Interviewer: A glutamate near the end of a helix stands out at this site, offering a binder both its charge and its backbone. It belongs to a Lactobacillus 3-hydroxyacyl-ACP dehydratase, our target: MELNSVQIQAITDYDTPLSFLDKVIQLDETQIQAIANITMGEGFFQGHFPGNPVMPGVLTIQSMVQAAEVYCHEQGIPVPTLSQLKKARFKKMITPGNQLKIILKQTNLEKNKIEFSGEALVNDEIACSANLSFLLND

The starting binder is this nanobody: DVQLVESGGGLVQPGGSLRLSCAASESILSIYNMAWYRQGPGEQRELVAVIKSNGRTFYADSVKGRFTISRDNAKNMVYLLMSNLRPEDTAVYYCNRGKLSPWGQGTQVTVSS

The two are predicted to dock like this:
């Protein structure tokens, strides 16, 4: 299954500039793969490393969160809320002009919780990896 | 497993109104984004409207300003109020939690042609 940016925005609860995913290129029973083009020098990015614009690690994680929201919606799973981030590793700087490939693989699904192994790739190399846990109920 | 049943479709003249209903078998609608889709003759199923778990809404451009999605979590209902209907709105309408969830039979809306 593939989704375009309009279909993604219909699902996620974010307005520009906080909506990061441009398309979903794969969504199946166990994973989602999405593309985020990093073309912005937006105000909040400019404050992270003044004079050397780098995408903050928290915003890379937010791209993974948005991928999880699309995954859960399309799977008929309740809307997820991030509850834990574990083993977050930031191996490469991500700069304007980079294209991110976001890969989330479902590692656990319980009544009230879903978990993913997440990676963000630039040029087929891992720039960020993390394990994400989401609550499915309030 | 949540079952969704669409109803409220029918034959209506152009400019008319209909309210579609989507009944859920269980009281868990408040934790999902709920959506209406439609499929016209010979067309692919397309998104019409979404109501998110936080109450925010999204509409396809073709229906914006004419359609209103809403939900009643106490009654386990999702609604689509359709106003100023056009022949192009003729379709089978489906309510769903996501495209990979099982589809119901839908409800036919026919705007006189």
């Amino acid at each position: 299954m593939e989704l375009n940016s309009v279909q993604i925005q219909a699902i996620t609860d974010y307005d520009t500039p906080l909506s990061f995913l441009d398309k979903v290129i794969q969504l199946d029973e166990t994973q989602i793969q999405a593309i985020a083009n990093i073309t912005m020098g937006e105000g909040f990015f400019q404050g992270h490393f003044p004079g050397n614009p780098v995408m903050p690690g928290v915003l890379t994680i937010q791209s993974m969160v948005q991928a999880a929201e699309v995954y859960c919606h399309e799977q008929g799973i309740p809307v997820p809320t991030l509850s834990q981030l574990k083993k977050a590793r930031f191996k490469k700087m991500i700069t304007p002009g980079n294209q991110l490939k976001i890969i989330l693989k479902q590692t656990n699904l319980e009544k009230n919780k879903i978990e993913f192994s997440g990676e963000a790739l630039v040029n087929d190399e891992i720039a960020c990896s993390a394990n994400l846990s989401f609550l499915l109920n309030d | 497993d949540v079952q969704l049943v669409e109803s409220g479709g029918g034959l209506v003249q152009p400019g008319g109104s209909l309210r579609l209903s989507c009944a859920a078998s269980e009281s868990i609608l408040s934790i999902y984004n709920m959506a209406w889709y439609r499929q016209g003759p010979g067309e692919q199923r397309e998104l019409v409207a979404v109501i998110k778990s936080n109450g925010r809404t999204f509409y396809a451009d073709s229906v914006k300003g004419r359609f209103t999605i809403s939900r009643d979590n106490a009654k386990n209902m999702v609604y689509l109020l359709m106003s100023n209907l056009r022949p192009e709105d003729t379709a089978v309408y489906y309510c769903n939690r996501g495209k990979l969830s099982p589809w119901g039979q839908g409800t036919q809306v026919t705007v006189s042609s």

Numbering is sequential along each chain, not by an antibody scheme. How do they meet?

Designer: The binder's CDR3 loop holds that glutamate, Glu74. CDR1 lies along the target's Gly76 to Val79, and CDR2 faces its first helix and the acidic Asp13 and Asp15. Every structure and binding effect here comes from computation, with nothing measured.

Interviewer: The first candidate swaps isoleucine 31 to asparagine, lysine 99 to arginine and serine 101 to alanine. What do the originals touch?

Designer: Ile31 contacts target Pro78 and Val79, Lys99 meets Met1 and salt-bridges Glu74, and Ser101 only grazes the surface. The candidate scores above the start and becomes the current lead. Asn31 loses the Pro78 packing but keeps a backbone bond to Val79. Arg99 retains the salt bridge and adds a backbone bond to Glu74, which may explain the gain, though no swap is isolated.

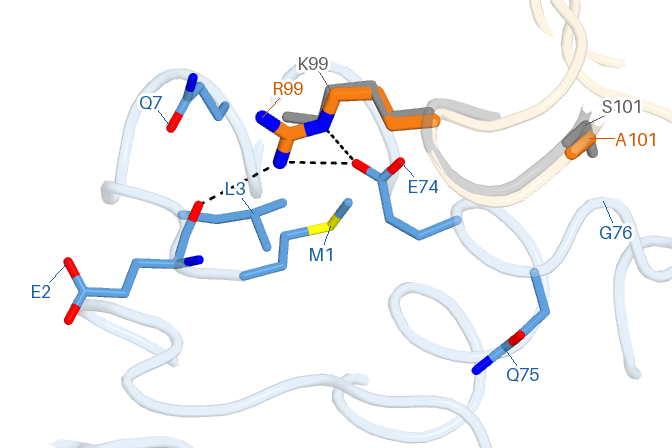
Lysine 99 to arginine and serine 101 to alanine near target Met1 and Glu74, with old side chains gray, new ones orange and target residues blue. Each close-up shows one of several predicted models, with close polar atoms joined by dashes; the text counts only contacts that most of the models share.

Interviewer: What about glycine 98 to proline with arginine 99 to tyrosine?

Designer: Gly98 skims target His73, Glu74 and Gly76, while Arg99 grips Glu74. The predicted effect is strongly negative, with no reliable docking. Tyrosine cannot form the salt bridge, and proline may distort the loop.

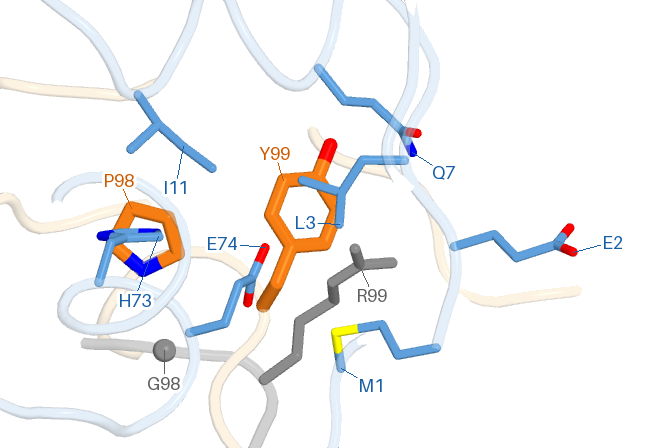
Glycine 98 to proline and arginine 99 to tyrosine, overlaid on the lead's pose near target His73 and Glu74.

Interviewer: And asparagine 33 to serine, lysine 52 to arginine and arginine 99 to lysine?

Designer: Asn33 bonds to the target's Ile11 backbone, Lys52 to those of Gln9 and Thr12 while pairing with Asp13, and Arg99 holds Glu74. This scores far below the current lead, and its placement is uncertain. The start docks with Lys99, so suspicion falls on serine's shorter reach or arginine's broader tip at 52.

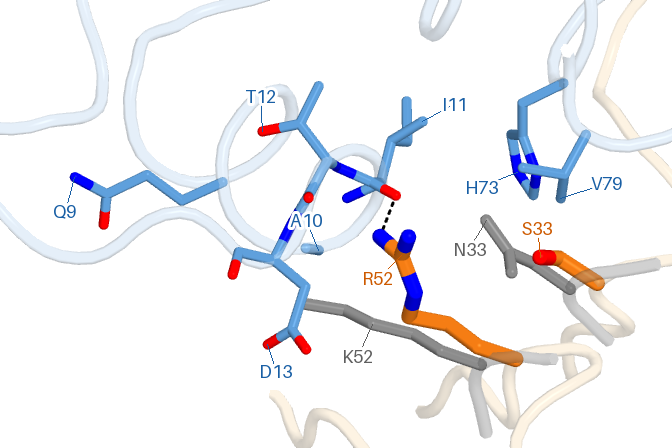
Asparagine 33 to serine and lysine 52 to arginine beside target Gln9 through Asp13.

Interviewer: Arginine 56 to lysine, with arginine 97 to phenylalanine?

Designer: Arg56 salt-bridges target Asp13 and Asp15, and Arg97 packs on Gly76 and bonds to its backbone. We expect a much weaker binder, with no settled pose. Lysine keeps the charge but perhaps lacks the reach, although either swap could be responsible.

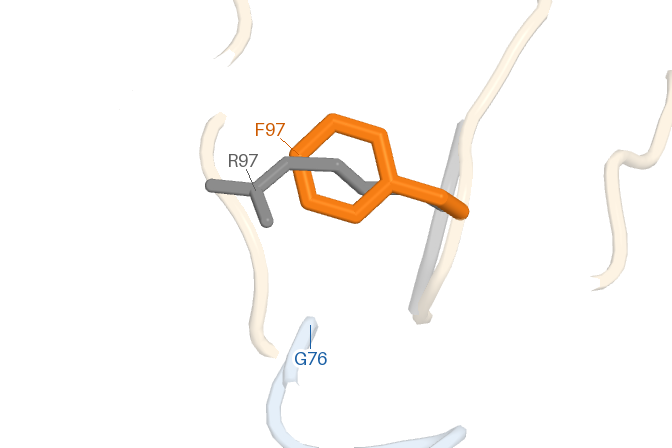
Arginine 97 to phenylalanine beside target Gly76.

Interviewer: How about asparagine 33 to histidine and serine 53 to threonine?

Designer: Asn33 has its bond to target Ile11, and Ser53 just brushes Val79. The predicted effect is positive, making this the current lead. His33 keeps that bond, packs on Ile11 and Val79, and hydrogen-bonds to Glu69. Thr53 packs on Val79 and bonds to Asp13. The added contacts apparently outweigh the salt bridges that binder Lys52 and Arg56 lose with Asp13.

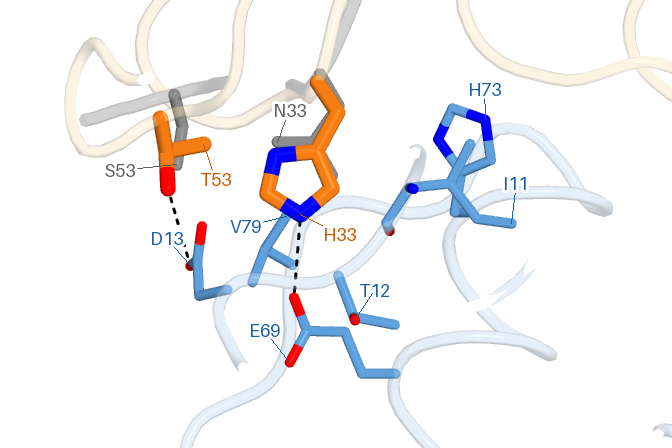
Asparagine 33 to histidine and serine 53 to threonine among target Ile11, Asp13, Glu69 and Val79.

Interviewer: Lysine 52 to valine, arginine 56 to lysine and leucine 100 to histidine?

Designer: Lys52 bonds to the target's Gln9 and Thr12 backbones, Arg56 pairs with Asp15, and Leu100 packs on Met1, Glu74 and Gln75. The candidate scores far below the current lead and docks unconvincingly. Valine's side chain cannot donate hydrogen bonds, one plausible cause among three.

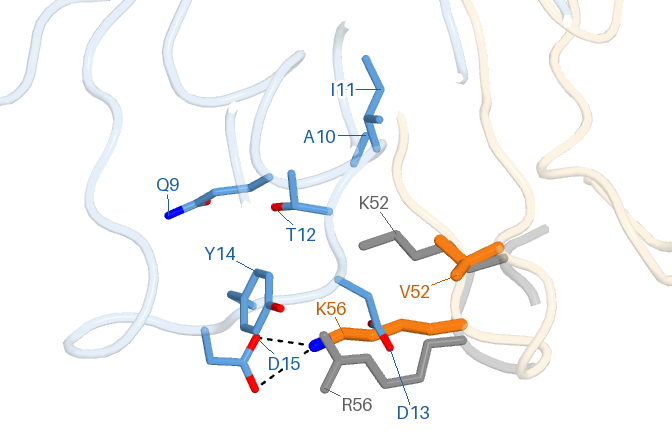
Lysine 52 to valine and arginine 56 to lysine near target Gln9, Thr12 and Asp15.

Interviewer: Suppose we swap phenylalanine 58 to glutamine and glycine 98 to phenylalanine?

Designer: Phe58 covers target Val6 and Ala10, while Gly98 hardly touches anything. A much weaker binder is expected, without a dependable pose. Glutamine probably suits that nonpolar patch poorly, and a ring at 98 may not fit.

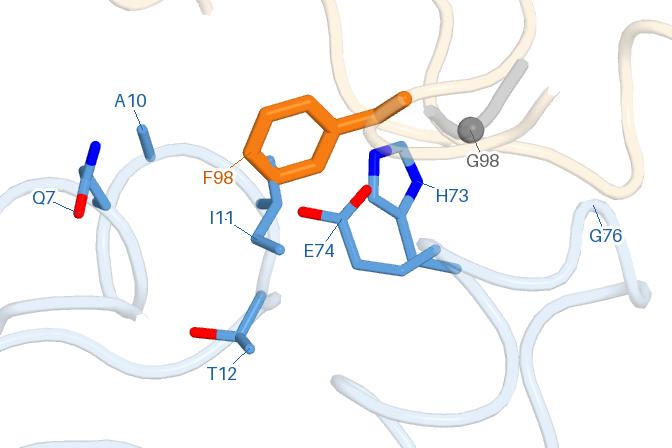
Glycine 98 to phenylalanine, overlaid on the lead's pose near target Ile11, His73 and Glu74.

Interviewer: Tyrosine 32 to proline, glycine 98 to alanine and leucine 100 to phenylalanine?

Designer: Tyr32 rests on target Ile77 and Pro78, Gly98 passes close to Glu74, and Leu100 packs near Met1. The predicted effect is sharply negative, leaving the docking unresolved. Proline removes the aromatic surface, while the other swaps may crowd CDR3.

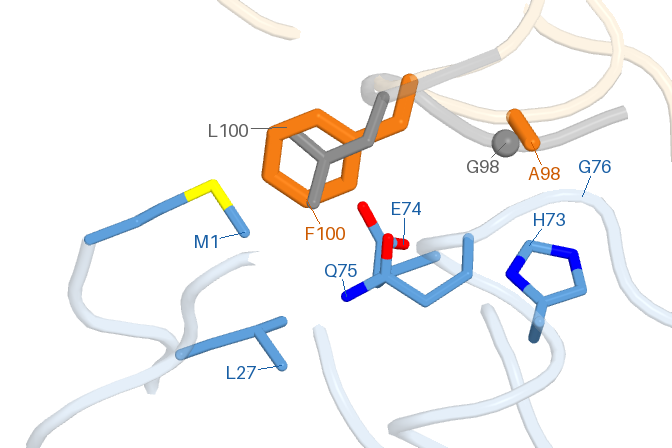
Glycine 98 to alanine and leucine 100 to phenylalanine near target Met1, Glu74 and Gln75.

Interviewer: What happens with valine 50 to isoleucine and arginine 97 to tyrosine?

Designer: Val50 grazes target Ala10 and Ile11, and Arg97 bonds to Gly76. It scores about level with the current lead, which stays. Ile50 packs on Ala10 and Tyr97 on Gly76, but the Gly76 bond disappears, as does binder His33's bond to Glu69. Gains and losses may cancel, and arginine at 97 appears dispensable here.

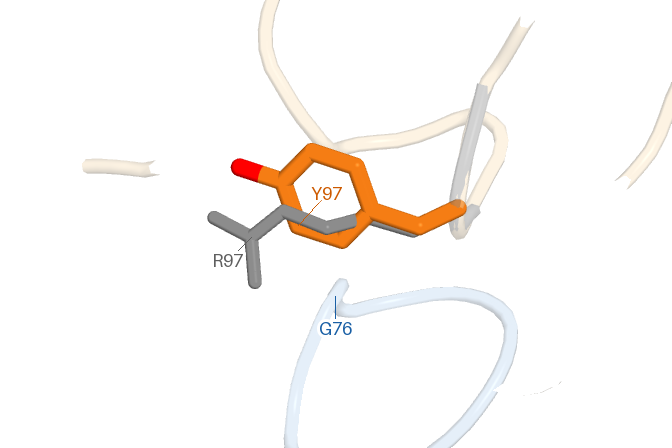
Arginine 97 to tyrosine beside target Gly76.

Interviewer: Tyrosine 32 to phenylalanine, plus leucine 100 to threonine?

Designer: Tyr32 lies against target Ile77 and Pro78, and Leu100 against Met1, Glu74 and Gln75. This scores far below the current lead, with no trustworthy pose. Phenylalanine keeps the ring, so threonine's smaller nonpolar surface seems the likelier cause, though the lost tyrosine hydroxyl could matter.

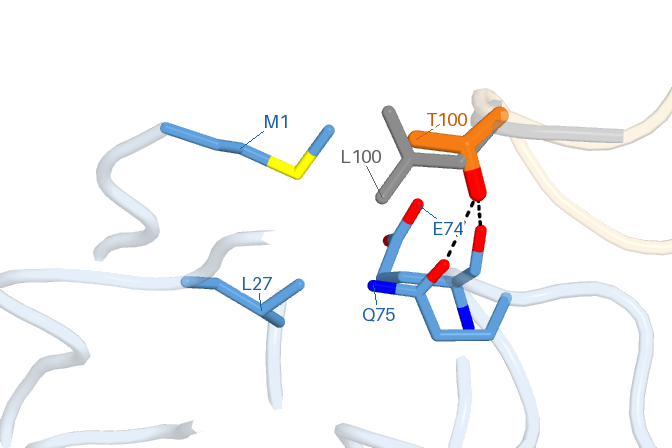
Leucine 100 to threonine near target Met1, Glu74 and Gln75.

Interviewer: Threonine 53 to arginine, arginine 56 to threonine and glycine 98 to asparagine?

Designer: Thr53 contacts target Asp13 and Val79, Arg56 pairs with Asp15, and Gly98 skirts Glu74. The expected binder is far weaker, its position unclear. Threonine forfeits the Asp15 salt bridge, and the other swaps may add bulk where space is short.

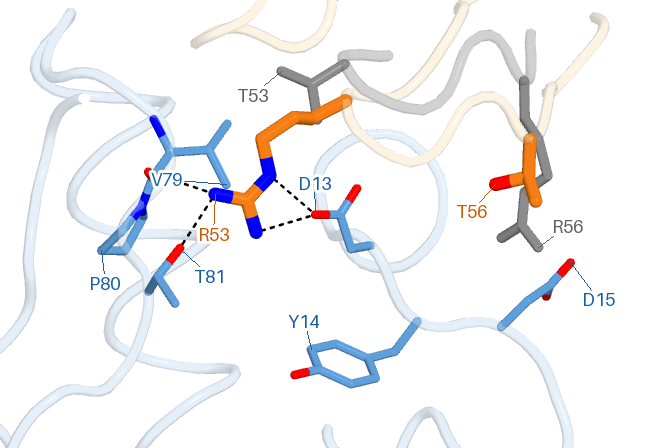
Threonine 53 to arginine and arginine 56 to threonine near target Asp13, Asp15 and Val79.

Interviewer: And histidine 33 to glutamine with phenylalanine 58 to valine?

Designer: His33 touches target Ile11, Glu69 and Val79, while Phe58 spans Val6 and Ala10. The predicted effect is large and negative. Gln33 keeps only Ile11, Val58 keeps only Ala10, and binder Thr53 and Asn54 lose their bonds to Asp13. Both rings seem to cover surface that their replacements cannot.

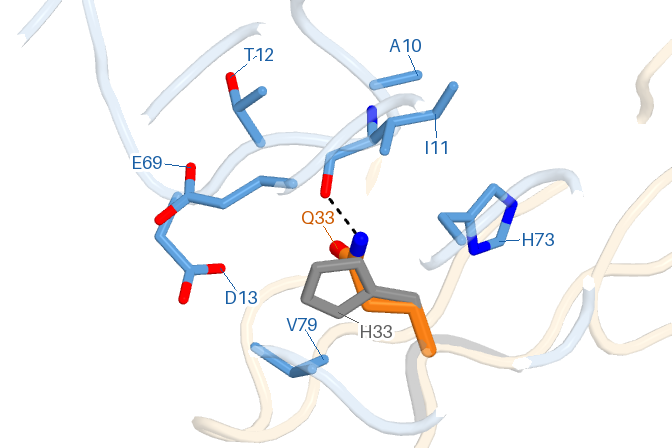
Histidine 33 to glutamine among target Ile11, Glu69 and Val79.

Interviewer: Asparagine 54 to serine, arginine 97 to lysine and alanine 101 to leucine?

Designer: Asn54 bonds to target Asp13, Arg97 bonds to and packs on Gly76, and Ala101 makes only glancing contact. It scores below the current lead. Ser54 gains a backbone bond to Asp13, binder Arg56 regains its salt bridge there, and Leu101 packs on Gln75 and Gly76. Lys97 keeps its bond but loses the packing. These contacts don't readily explain the drop.

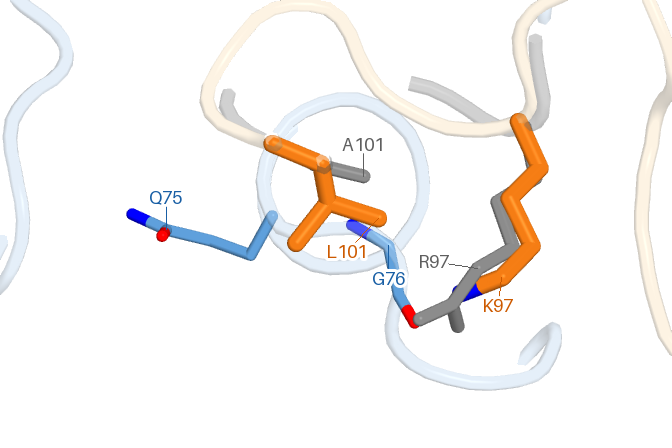
Arginine 97 to lysine and alanine 101 to leucine beside target Gln75 and Gly76.

Interviewer: Lysine 52 to arginine, alongside glycine 98 to arginine?

Designer: Lys52 nestles against target Gln9, Ala10 and Thr12, and Gly98 sits lightly by His73. We expect a far weaker binder, and no clear pose emerges. Extra positive charge might seem suited to this acidic site, but arginine may be too bulky at either position.

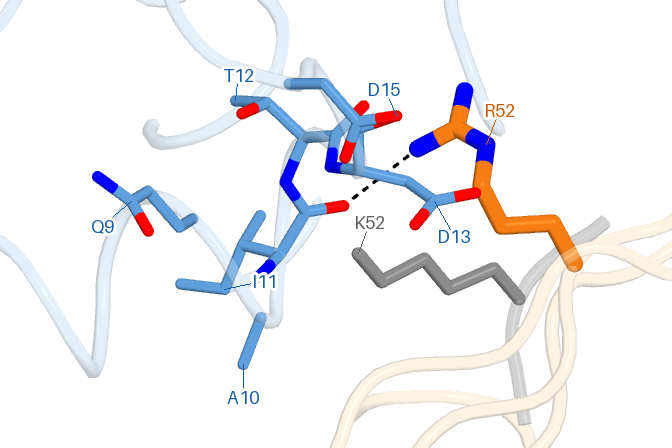
Lysine 52 to arginine near target Gln9, Ala10 and Thr12.

Interviewer: Tyrosine 32 to tryptophan, arginine 97 to glutamate and alanine 101 to phenylalanine?

Designer: Tyr32 packs on target Ile77 and Pro78, Arg97 holds Gly76, and Ala101 scarcely reaches it. The predicted effect is heavily negative, and the docking doubtful. Glutamate may be repelled by Gly76's backbone oxygen, or the larger rings may clash.

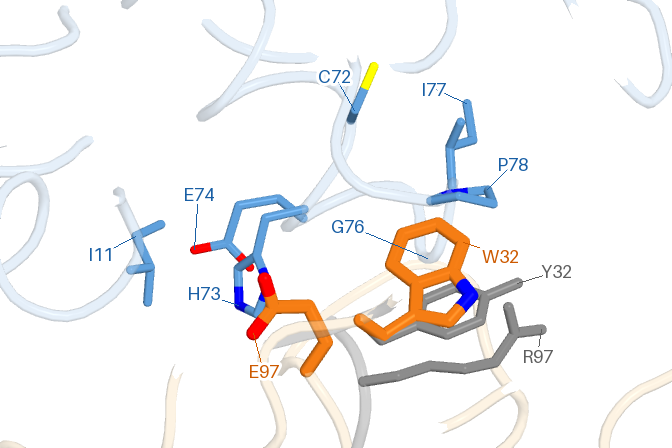
Tyrosine 32 to tryptophan and arginine 97 to glutamate, overlaid on the lead's pose near target Gly76, Ile77 and Pro78.

Interviewer: Arginine 99 to tryptophan and leucine 100 to serine?

Designer: Both originals pack on target Met1 and bond to the Glu74 backbone. The pair scores far below the current lead, with no secure placement. Losing the salt bridge and leucine's packing together probably undoes CDR3's grip.

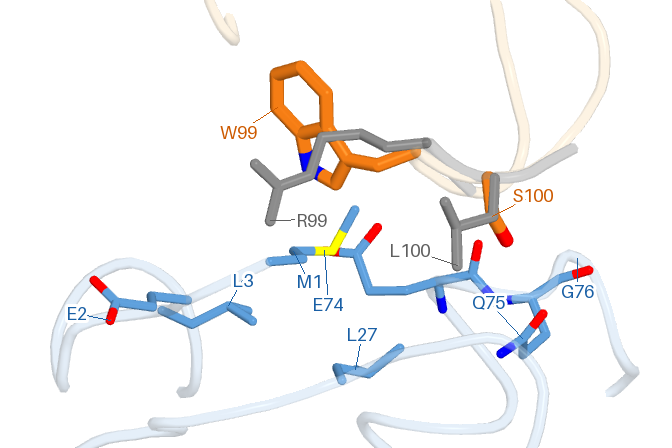
Arginine 99 to tryptophan and leucine 100 to serine, overlaid on the lead's pose near target Met1 and Glu74.

Interviewer: Asparagine 54 to phenylalanine and arginine 56 to leucine?

Designer: Asn54 bonds to target Asp13, and Arg56 pairs with Asp15. A much weaker binder is expected, lacking a convincing pose. Nonpolar side chains likely leave those carboxylates without partners.

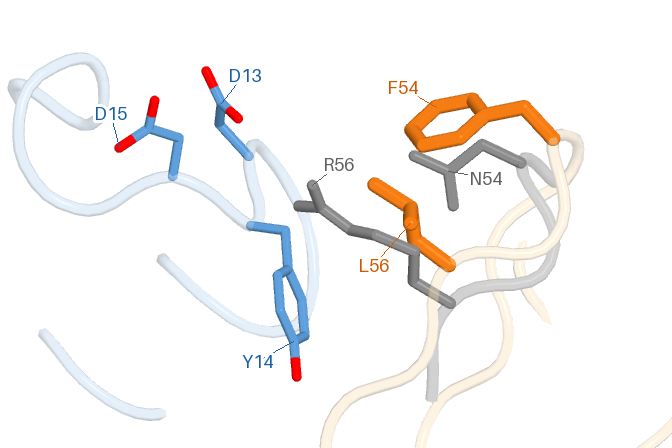
Asparagine 54 to phenylalanine and arginine 56 to leucine near target Asp13 and Asp15.

Interviewer: Methionine 34 to leucine, with asparagine 54 to serine?

Designer: Met34 has no lasting target contact, and Asn54 bonds to target Asp13. The predicted effect is positive, so this becomes the current lead. Ser54 makes both side-chain and backbone bonds with Asp13, and binder Lys52 now packs there, though Thr53 loses its bond. Serine's compactness may help, which would point to positions 97 or 101 for its earlier setback. Leu34 stays off the interface but could contribute indirectly.

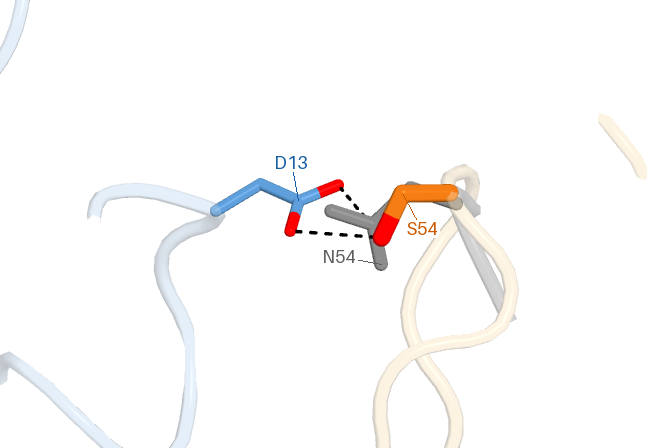
Asparagine 54 to serine beside target Asp13.

Interviewer: Which design comes out best overall?

Designer: That one, which scores far above the start with a confidently predicted interface. It carries forward Asn31, His33, Leu34, Thr53, Ser54, Arg99 and Ala101, giving: DVQLVESGGGLVQPGGSLRLSCAASESILSNYHLAWYRQGPGEQRELVAVIKTSGRTFYADSVKGRFTISRDNAKNMVYLLMSNLRPEDTAVYYCNRGRLAPWGQGTQVTVSS

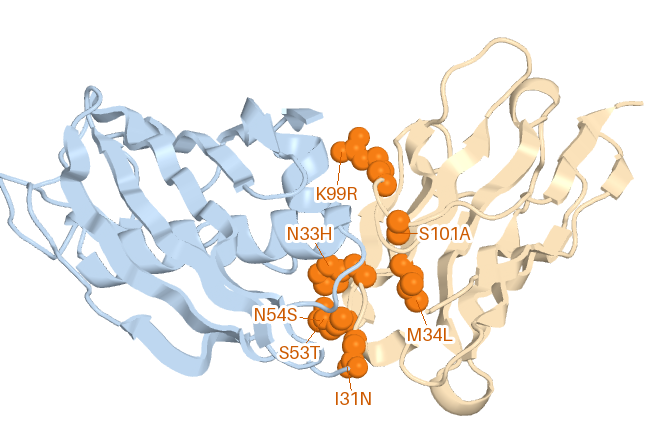
The final complex, with the target pale blue, the binder pale orange and side chains that differ from the start as orange spheres.

Interviewer: So what does this target want?

Designer: The predictions favor partners for its acids: binder Arg99 for Glu74, Arg56 for Asp15, His33 for Glu69 and a small, polar Ser54 for Asp13, with Lys52 reaching the Gln9 and Thr12 backbones. They also favor packing, with binder Phe58 over Val6 and Ala10, Tyr32 on Ile77 and Pro78, Thr53 on Val79 and Leu100 by Met1. Position 97 can take tyrosine, at least alongside Ile50.

They argue against giving Gly98 a side chain, putting nonpolar residues opposite the acids, or assuming lysine and arginine are interchangeable. Every candidate that alters binder position 32, 52, 56, 58, 98 or 100 scores far below its lead, but those swaps always come in combination, so each position's importance remains an inference.